Interviewer: What is the target, and where is its site?

Designer: It is a DUF4304 domain-containing protein from Actinoplanes. Our 78-residue minibinder faces a site made of helices, strands and loops. Nothing is measured in a lab: every structure and outcome is a computed prediction.

Interviewer: The target sequence is: MDAEALLDEFAVRLGEYLAGQGFEADEWTFRRYSEHRDALIIEFQRAKLWNDEEAYFFINVSLSLNPTWEYRCSLEGRSADEPPRGTAGKLLTRIEPVSPYEDCWRIVNEATLVDVLNKACGQLGEVLPQLAELLDRTELLGRLPEIFGRGAAWRFHGWILAERGPSPELERLLAEEVRAHPVSSEIADEIRGYAATKA

The starting binder, our first running best, is: MVRRKDYIYADDERQLREELIDVAIDYGEPVAAVAAEAMESASVVAPEEDDGDNVVRIRGYSDDDDSDDYYTDLPVER

Predicted complex (target, then binder):
């Protein structure tokens, strides 16, 4: 069985576990949606060591905010009903082997597939309850700097505010950020433009 | 509790710009410059494929860590 077939089988089995956690499977991508259409995304990514017989890969966990996905789709002439890939979001973490010698997973046969599956499900079970809390907008807004860092927190806050159209609160947030970091002005203009479309 | 991980994750130039701005604000311009070089090297190795490693890990540290030696821990193309 080649590496792609091994990872496809792993995806099927992981998808069965993740379905119990509210995720929808799409090949190597798994998504859990909030009522706002924000998405917690688990996605496999090939690693450089990947070869025809050995699946070397990362398991990435990211959060996509619906307004950012809508905006990206509008720029590309795509429907926002299309499901977001993992790179549509901000990476929260990677699910990694506990080995000090490895930073990615390796599957080469059924035995390693079962071992990786057990370990990945174990780690996901530990973190998903906490990560799923970020699908609640109240919880997310309260934790933006902790989760995304200061550099990203202002723009995600801005995107959430912009969903309701232009507002004095949105403008204050954007103006303060641009004053502190002028390099942010293009992003602030994008958020302003998106808000105008929601008016 | 889930804490932000120090990663850069981007598929295109627009997203990479946003990620590098985030790094510059959080860690300073020297770290962002090293991260930009690491991302450029990763893209050259696998520029047309989603299969390449488009994630660069910034060395883990506390929120108040501003050491200039961060770039020595970033992946470099060999």
């Amino acid at each position: 069985m080649d590496a792609e077939a091994l990872l496809d089988e792993f995806a099927v089995r992981l998808g069965e576990y993740l379905a119990g956690q509210g995720f929808e499977a799409d090949e190597w991508t798994f998504r859990r949606y909030s009522e706002h259409r924000d998405a917690l995304i688990i996605e496999f990514q090939r690693a450089k060591l990947w070869n025809d017989e050995e699946a070397y890969f990362f398991i990435n966990v990211s959060l996509s905010l619906n307004p950012t996905w809508e905006y990206r789709c509008s720029l590309e002439g795509r429907s926002a009903d299309e499901p977001p890939r993992g790179t549509a979001g901000k990476l929260l973490t990677r699910i990694e082997p506990v080995s000090p010698y490895e930073d990615c997973w390796r599957i080469v046969n059924e035995a390693t597939l079962v071992d990786v599956l057990n370990k990945a499900c174990g780690q996901l079970g530990e973190v998903l309850p906490q990560l799923a809390e970020l699908l609640d907008r109240t919880e997310l807004l309260g934790r933006l700097p902790e989760i995304f860092g200061r550099g990203a927190a202002w723009r995600f806050h801005g995107w959430i505010l912009a969903e309701r159209g232009p507002s004095p609160e949105l403008e204050r947030l954007l103006a303060e950020e641009v004053r502190a970091h002028p390099v942010s002005s293009e992003i602030a203009d994008e958020i302003r433009g998106y808000a105008a479309t929601k008016a | 509790m889930v804490r932000r991980k120090d990663y850069i994750y981007a598929d295109d130039e627009r997203q990479l710009r946003e990620e590098l701005i985030d790094v510059a604000i959080d860690y300073g311009e020297p770290v962002a410059a090293v991260a930009a070089e690491a991302m450029e090297s990763a893209s050259v190795v696998a520029p047309e494929e989603d299969d390449g490693d488009n994630v660069v890990r910034i060395r883990g540290y506390s929120d108040d860590d501003d050491s200039d030696d961060y770039y020595t821990d970033l992946p470099v193309e060999r």

Residues are the binder's unless marked as the target's. Take Y9Q, G52D and S67A. Strand residue Y9 hydrogen-bonds to target N60 and lies against target G86, T87 and L91. In loops, G52 grazes the target and S67 has no lasting contact. Is the combination affinity-enhancing, affinity-reducing or affinity-neutral?

Designer: Affinity-reducing, by prediction. No reliable pose emerges to explain why.

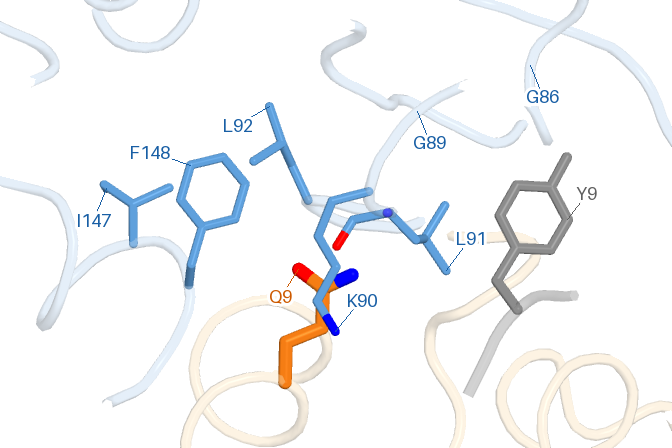
Y9Q overlaid on the earlier pose near target G86 and L91, with the old side chain gray, the new orange and the target blue. Each close-up shows one of several predicted models, with close polar atoms joined by dashes; the text follows the consensus of the predictions, so the two can differ.

Interviewer: Claim: Y9Q and S67A, without G52D, beat the running best. Agree or disagree?

Designer: Disagree; predicted binding is worse, and the pose is again uncertain. The loss therefore doesn't require G52D.

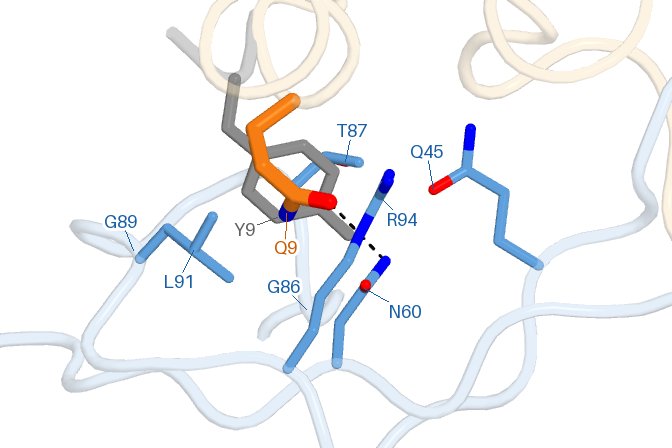
Y9Q beside target N60, T87 and L91.

Interviewer: Loop residue V2 touches target L131. In the first helix, E19 salt-bridges target K90, and I25 rests on target G151 and H181. Do V2R, E19Q and I25F reduce binding?

Designer: Yes, they reduce predicted binding, leaving no dependable pose. Lost charge pairing or added bulk could be responsible.

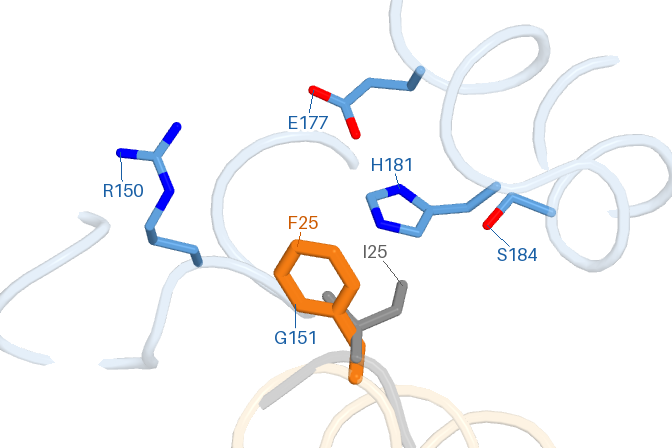
I25F near target R150, G151 and H181.

Interviewer: Helix residue Q15 hydrogen-bonds to target T87's backbone, while loop residue D51 brushes target R46 and A47. True or false: Q15N with D51S would cost some binding.

Designer: True, binding is predicted to fall. The pose is unresolved, but the shorter asparagine may not reach that backbone.

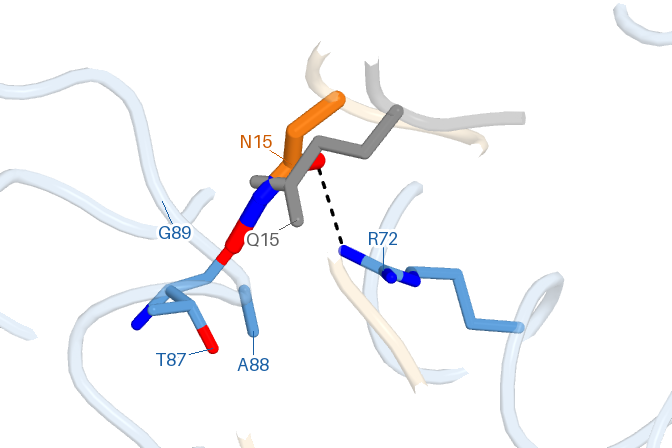
Q15N near target R72 and T87.

Interviewer: In loops, D11 salt-bridges target R85 and D53 target R94. Helix residue D26 hydrogen-bonds to the backbone of target R150 and G151. Could D11E, D26A and D53E cost some grip?

Designer: No, the modelled grip stays about as before, and the starting design is kept. The pose shifts and both bridges go, but E11 touches target R72 and T87, and A26's backbone bonds to target R150, perhaps compensating.

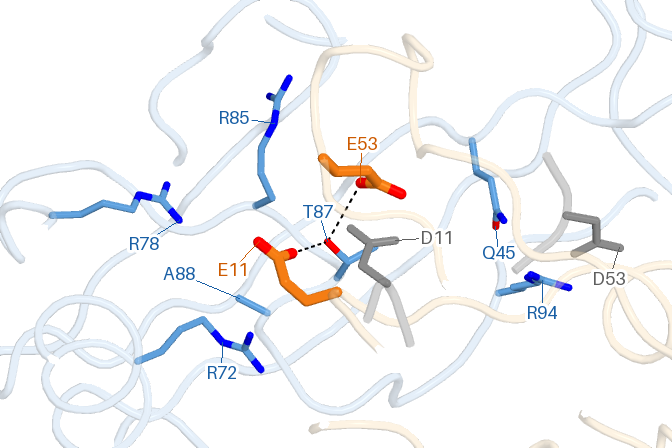
D11E and D53E with target R72, R85, T87 and R94.

Interviewer: Helix residue I21 touches target V183, and Y9 covers target L91. How would you categorise Y9D with I21S?

Designer: Strongly affinity-reducing in the prediction, with no trustworthy pose. Making both side chains small and polar probably sacrifices hydrophobic contact.

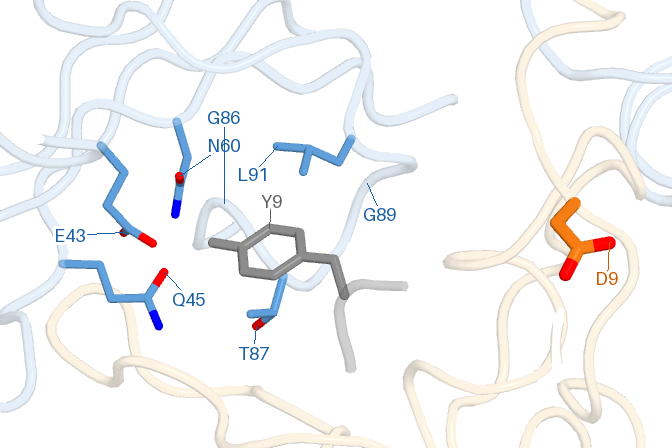
Y9D overlaid on the earlier pose near target N60 and L91.

Interviewer: Strand residue L74 has no stable target contact. Claim: L74Y together with Y9Q and S67A beats the running best. Agree?

Designer: Agree, it is predicted to bind better and becomes the running best. In a shifted pose, Q9 hydrogen-bonds to the backbone of target G86 and G89 while touching target L91. The other two mutations lost without L74Y, so it makes the difference here. Yet Y74 only grazes target E96, which hardly explains the gain.

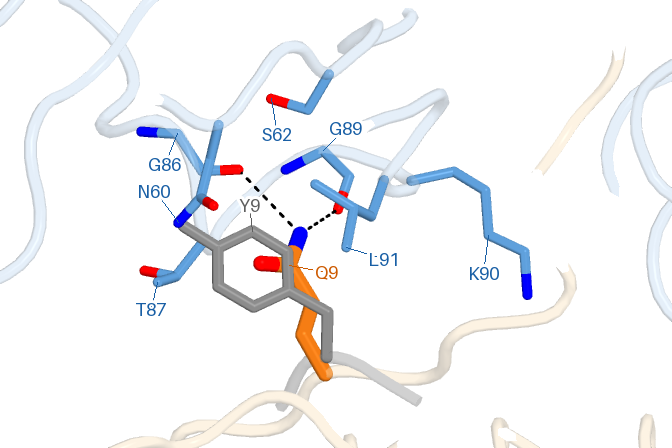
Y9Q with target G86, G89 and L91.

Interviewer: Loop residues K5 and R78 skim the target, and E19 pairs with target K90. Do K5G, E19A and R78K reduce binding?

Designer: Yes, predicted binding drops sharply, with no clear pose. Losing E19's charge is again a suspect, though glycine may also loosen the loop.

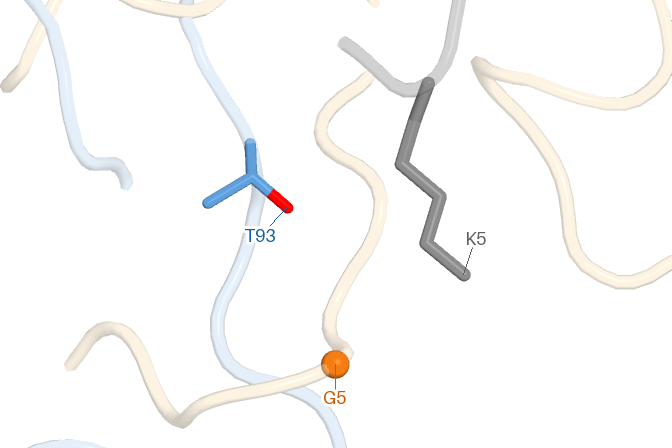
K5G overlaid on the earlier pose beside target T93.

Interviewer: Q9 bonds to target backbone, while P30 in the second helix and loop residue A42 lack steady contacts. True or false: Q9W, P30E and A42G would cost binding.

Designer: True, modelled binding is lost. The pose shifts, and W9 lies against target N60, G86, T87 and L91. That packing may not repay the missing hydrogen bonds.

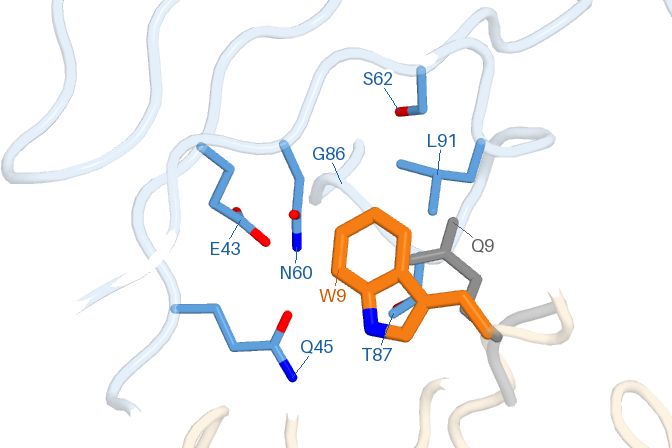
Q9W among target N60, G86, T87 and L91.

Interviewer: V2 now touches target V127, Q130 and L131, and Q15 still bonds to target T87. Could V2P with Q15D cost some grip?

Designer: Yes, the predicted grip loosens greatly. P2 loses a backbone bond to target Q130, D15 salt-bridges target R72 instead of holding target T87, and Q9's bonds to target backbone vanish. The new bridge seems a poor trade.

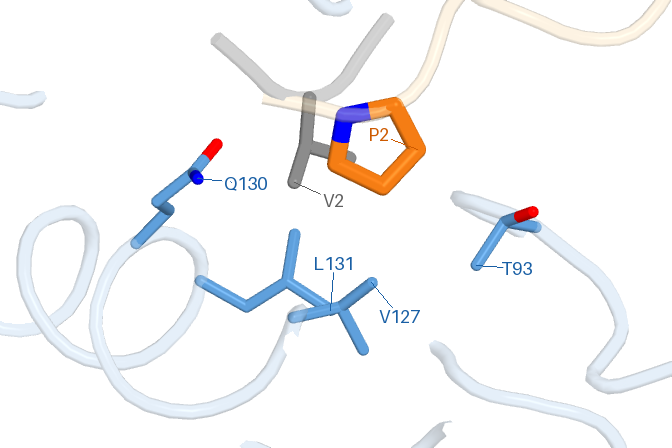
V2P beside target V127, Q130 and L131.

Interviewer: Loop residue D12 salt-bridges target R72. Helix residue R14 touches target Y71 and L75 and pairs with target E190, while strand residue D50 makes only glancing contact. Categorise D12I, R14M and D50E.

Designer: Affinity-reducing, as computed. In a different pose, M14 touches target R72, while I12 and E50 hold nothing steadily. Removing the charge pairs is a plausible cause.

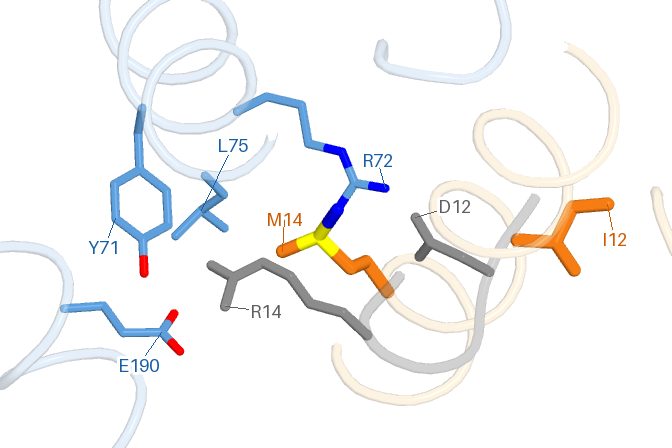
R14M and D12I with target Y71, R72, L75 and E190.

Interviewer: I21 meets target V183, and strand residue P47 has no lasting contact. Claim: I21V with P47L beats the running best. Agree?

Designer: Agree, it is predicted to bind far better and becomes the running best. The pose shifts: V21 touches target V183 and I187, R17 pairs with target E190, and D22 bonds to target A152's backbone. The smaller valine may let the helix settle closer. L47 has no steady target contact but could regularise its strand, so neither mutation gets sole credit.

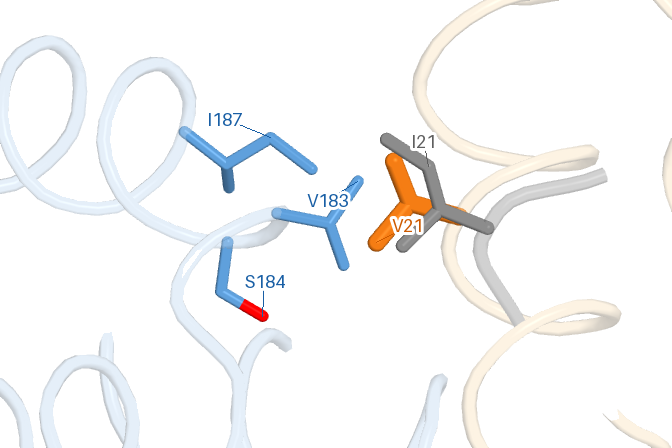
I21V beside target V183, S184 and I187.

Interviewer: D11 now salt-bridges target R72 and R85, helix residue D22 bridges target K90 and R155, and A67's backbone bonds to target K48. Do D11A, D22N and A67G reduce binding?

Designer: Yes, severely, by prediction. G67 keeps its bond and N22 still touches target G151 and A152, but those salt bridges disappear. This suggests the negative charges matter.

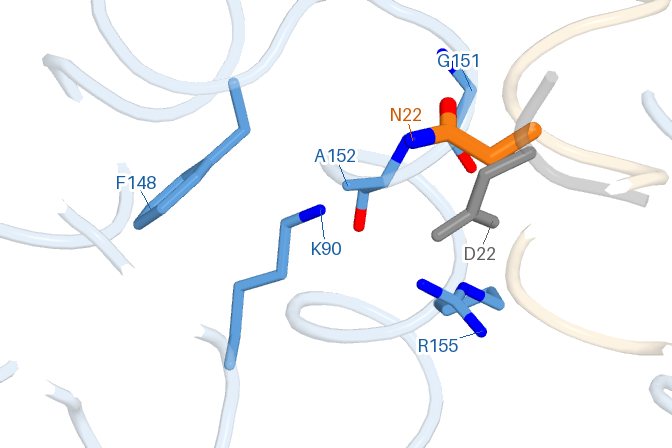
D22N with target K90, A152 and R155.

Interviewer: Helix residue R17 pairs with target E186 and E190, and V21 sits on target V183 and I187. True or false: R17P with V21E would cost binding.

Designer: True, the expected loss is large, and no pose is reliable. Proline probably disrupts the helix, while glutamate brings charge to a hydrophobic patch.

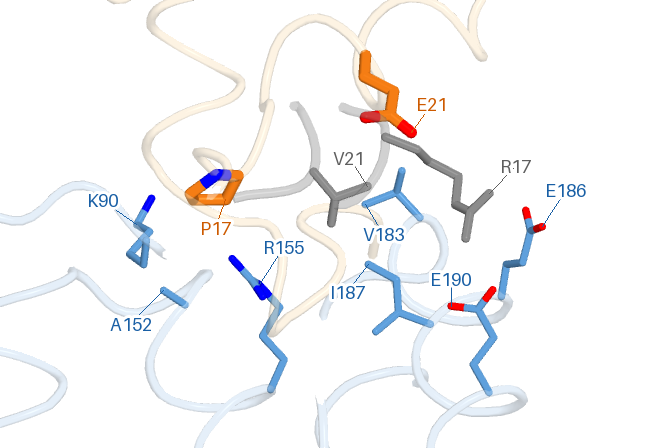
V21E and R17P overlaid on the earlier pose near target V183, E186, I187 and E190.

Interviewer: R17 has those same partners, strand residue V44 touches target L91 and R94, and loop residue D64 grazes target K48. Could R17K, V44A and D64N cost some grip?

Designer: Yes, the modelled grip loosens greatly. The pose shifts and N64 meets target L49, but K17 and A44 lose steady contact. Both may be too short.

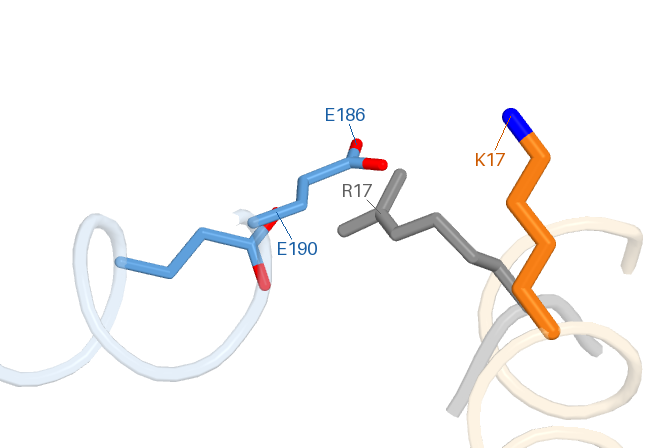
R17K with target E186 and E190.

Interviewer: D12 pairs with target R72 but lies near the like-charged target E76. Loop residues A42 and G52 have no stable contacts. Categorise D12S, A42G and G52D.

Designer: Affinity-enhancing in the prediction, so all three join the running best. S12 hydrogen-bonds to target R72, plausibly keeping that partner without the repulsion. Elsewhere, D69 gains a bridge to target K48 and R17 loses its bridge to target E190. No single mutation's share is isolated.

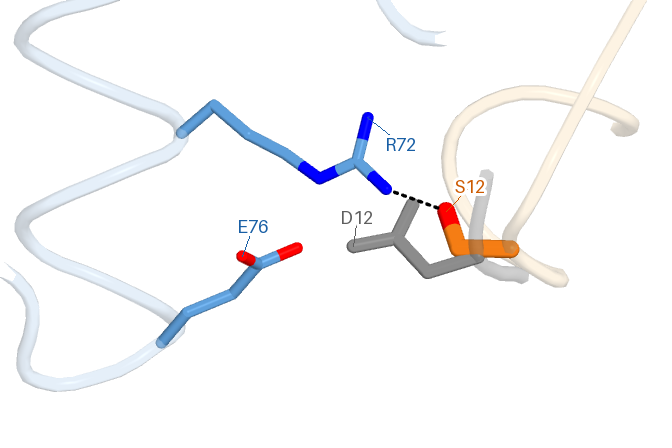
D12S beside target R72 and E76.

Interviewer: Strand residue Y7 bonds to target K90 and E96 and, like V44, touches target L91 and R94. I25 meets target R150, G151 and H181. Claim: Y7E, I25Y and V44T beat the running best. Agree?

Designer: Disagree; predicted binding is far worse, with no convincing pose. More polar side chains may spoil the packing around target L91, and tyrosine may crowd position 25.

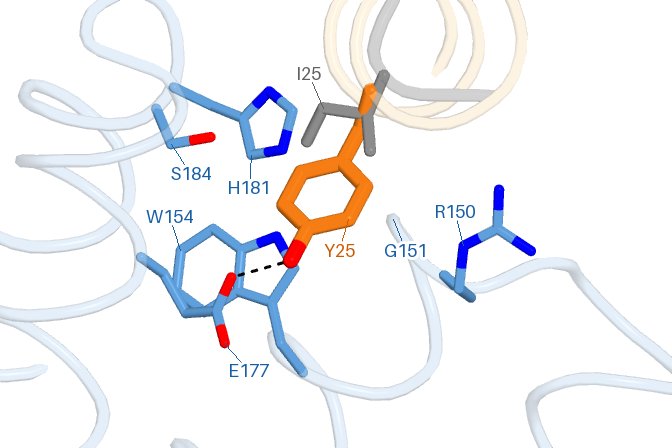
I25Y near target R150, G151, W154 and H181.

Interviewer: Which design is best overall?

Designer: The one carrying Y9Q, D12S, I21V, A42G, P47L, G52D, S67A and L74Y, predicted to bind far better than the start. Its sequence is: MVRRKDYIQADSERQLREELVDVAIDYGEPVAAVAAEAMESGSVVALEEDDDDNVVRIRGYSDDDDADDYYTDYPVER

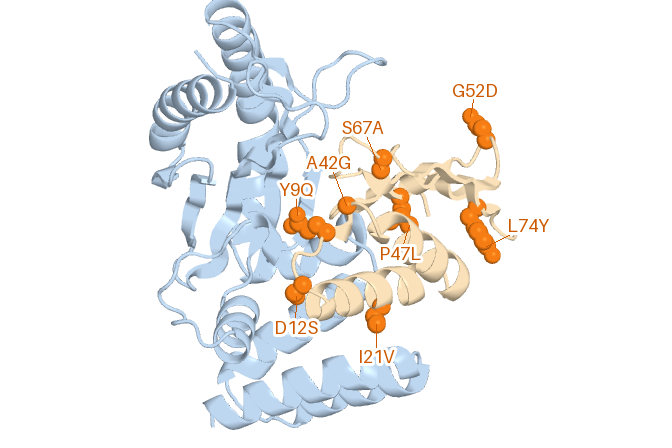
The final complex, with the target pale blue, the binder pale orange and side chains that differ from the start as orange spheres.

Interviewer: What does this target want from a binder?

Designer: The predictions favor a helix with complementary charges: E18, E19 and D22 facing the target's K90 and R155 patch, and R14 facing target E190. They favor compact hydrophobic side chains alongside, with V21 on target V183 and I187, and I25 by target G151 and H181.

On the strands, Y7 and V44 cover target L91 and R94. Glutamines at 9 and 15 bond to target backbone around G86 to G89, though Q9 wins only alongside Y74. An acidic residue at 11 and a small polar one at 12 suit target R72.

The predictions disfavor designs that neutralise E19 or D22, shorten Q15, replace R17, make positions 21 or 44 polar, or put an aromatic ring at 25. Those mutations all came with others, so each warning is an inference.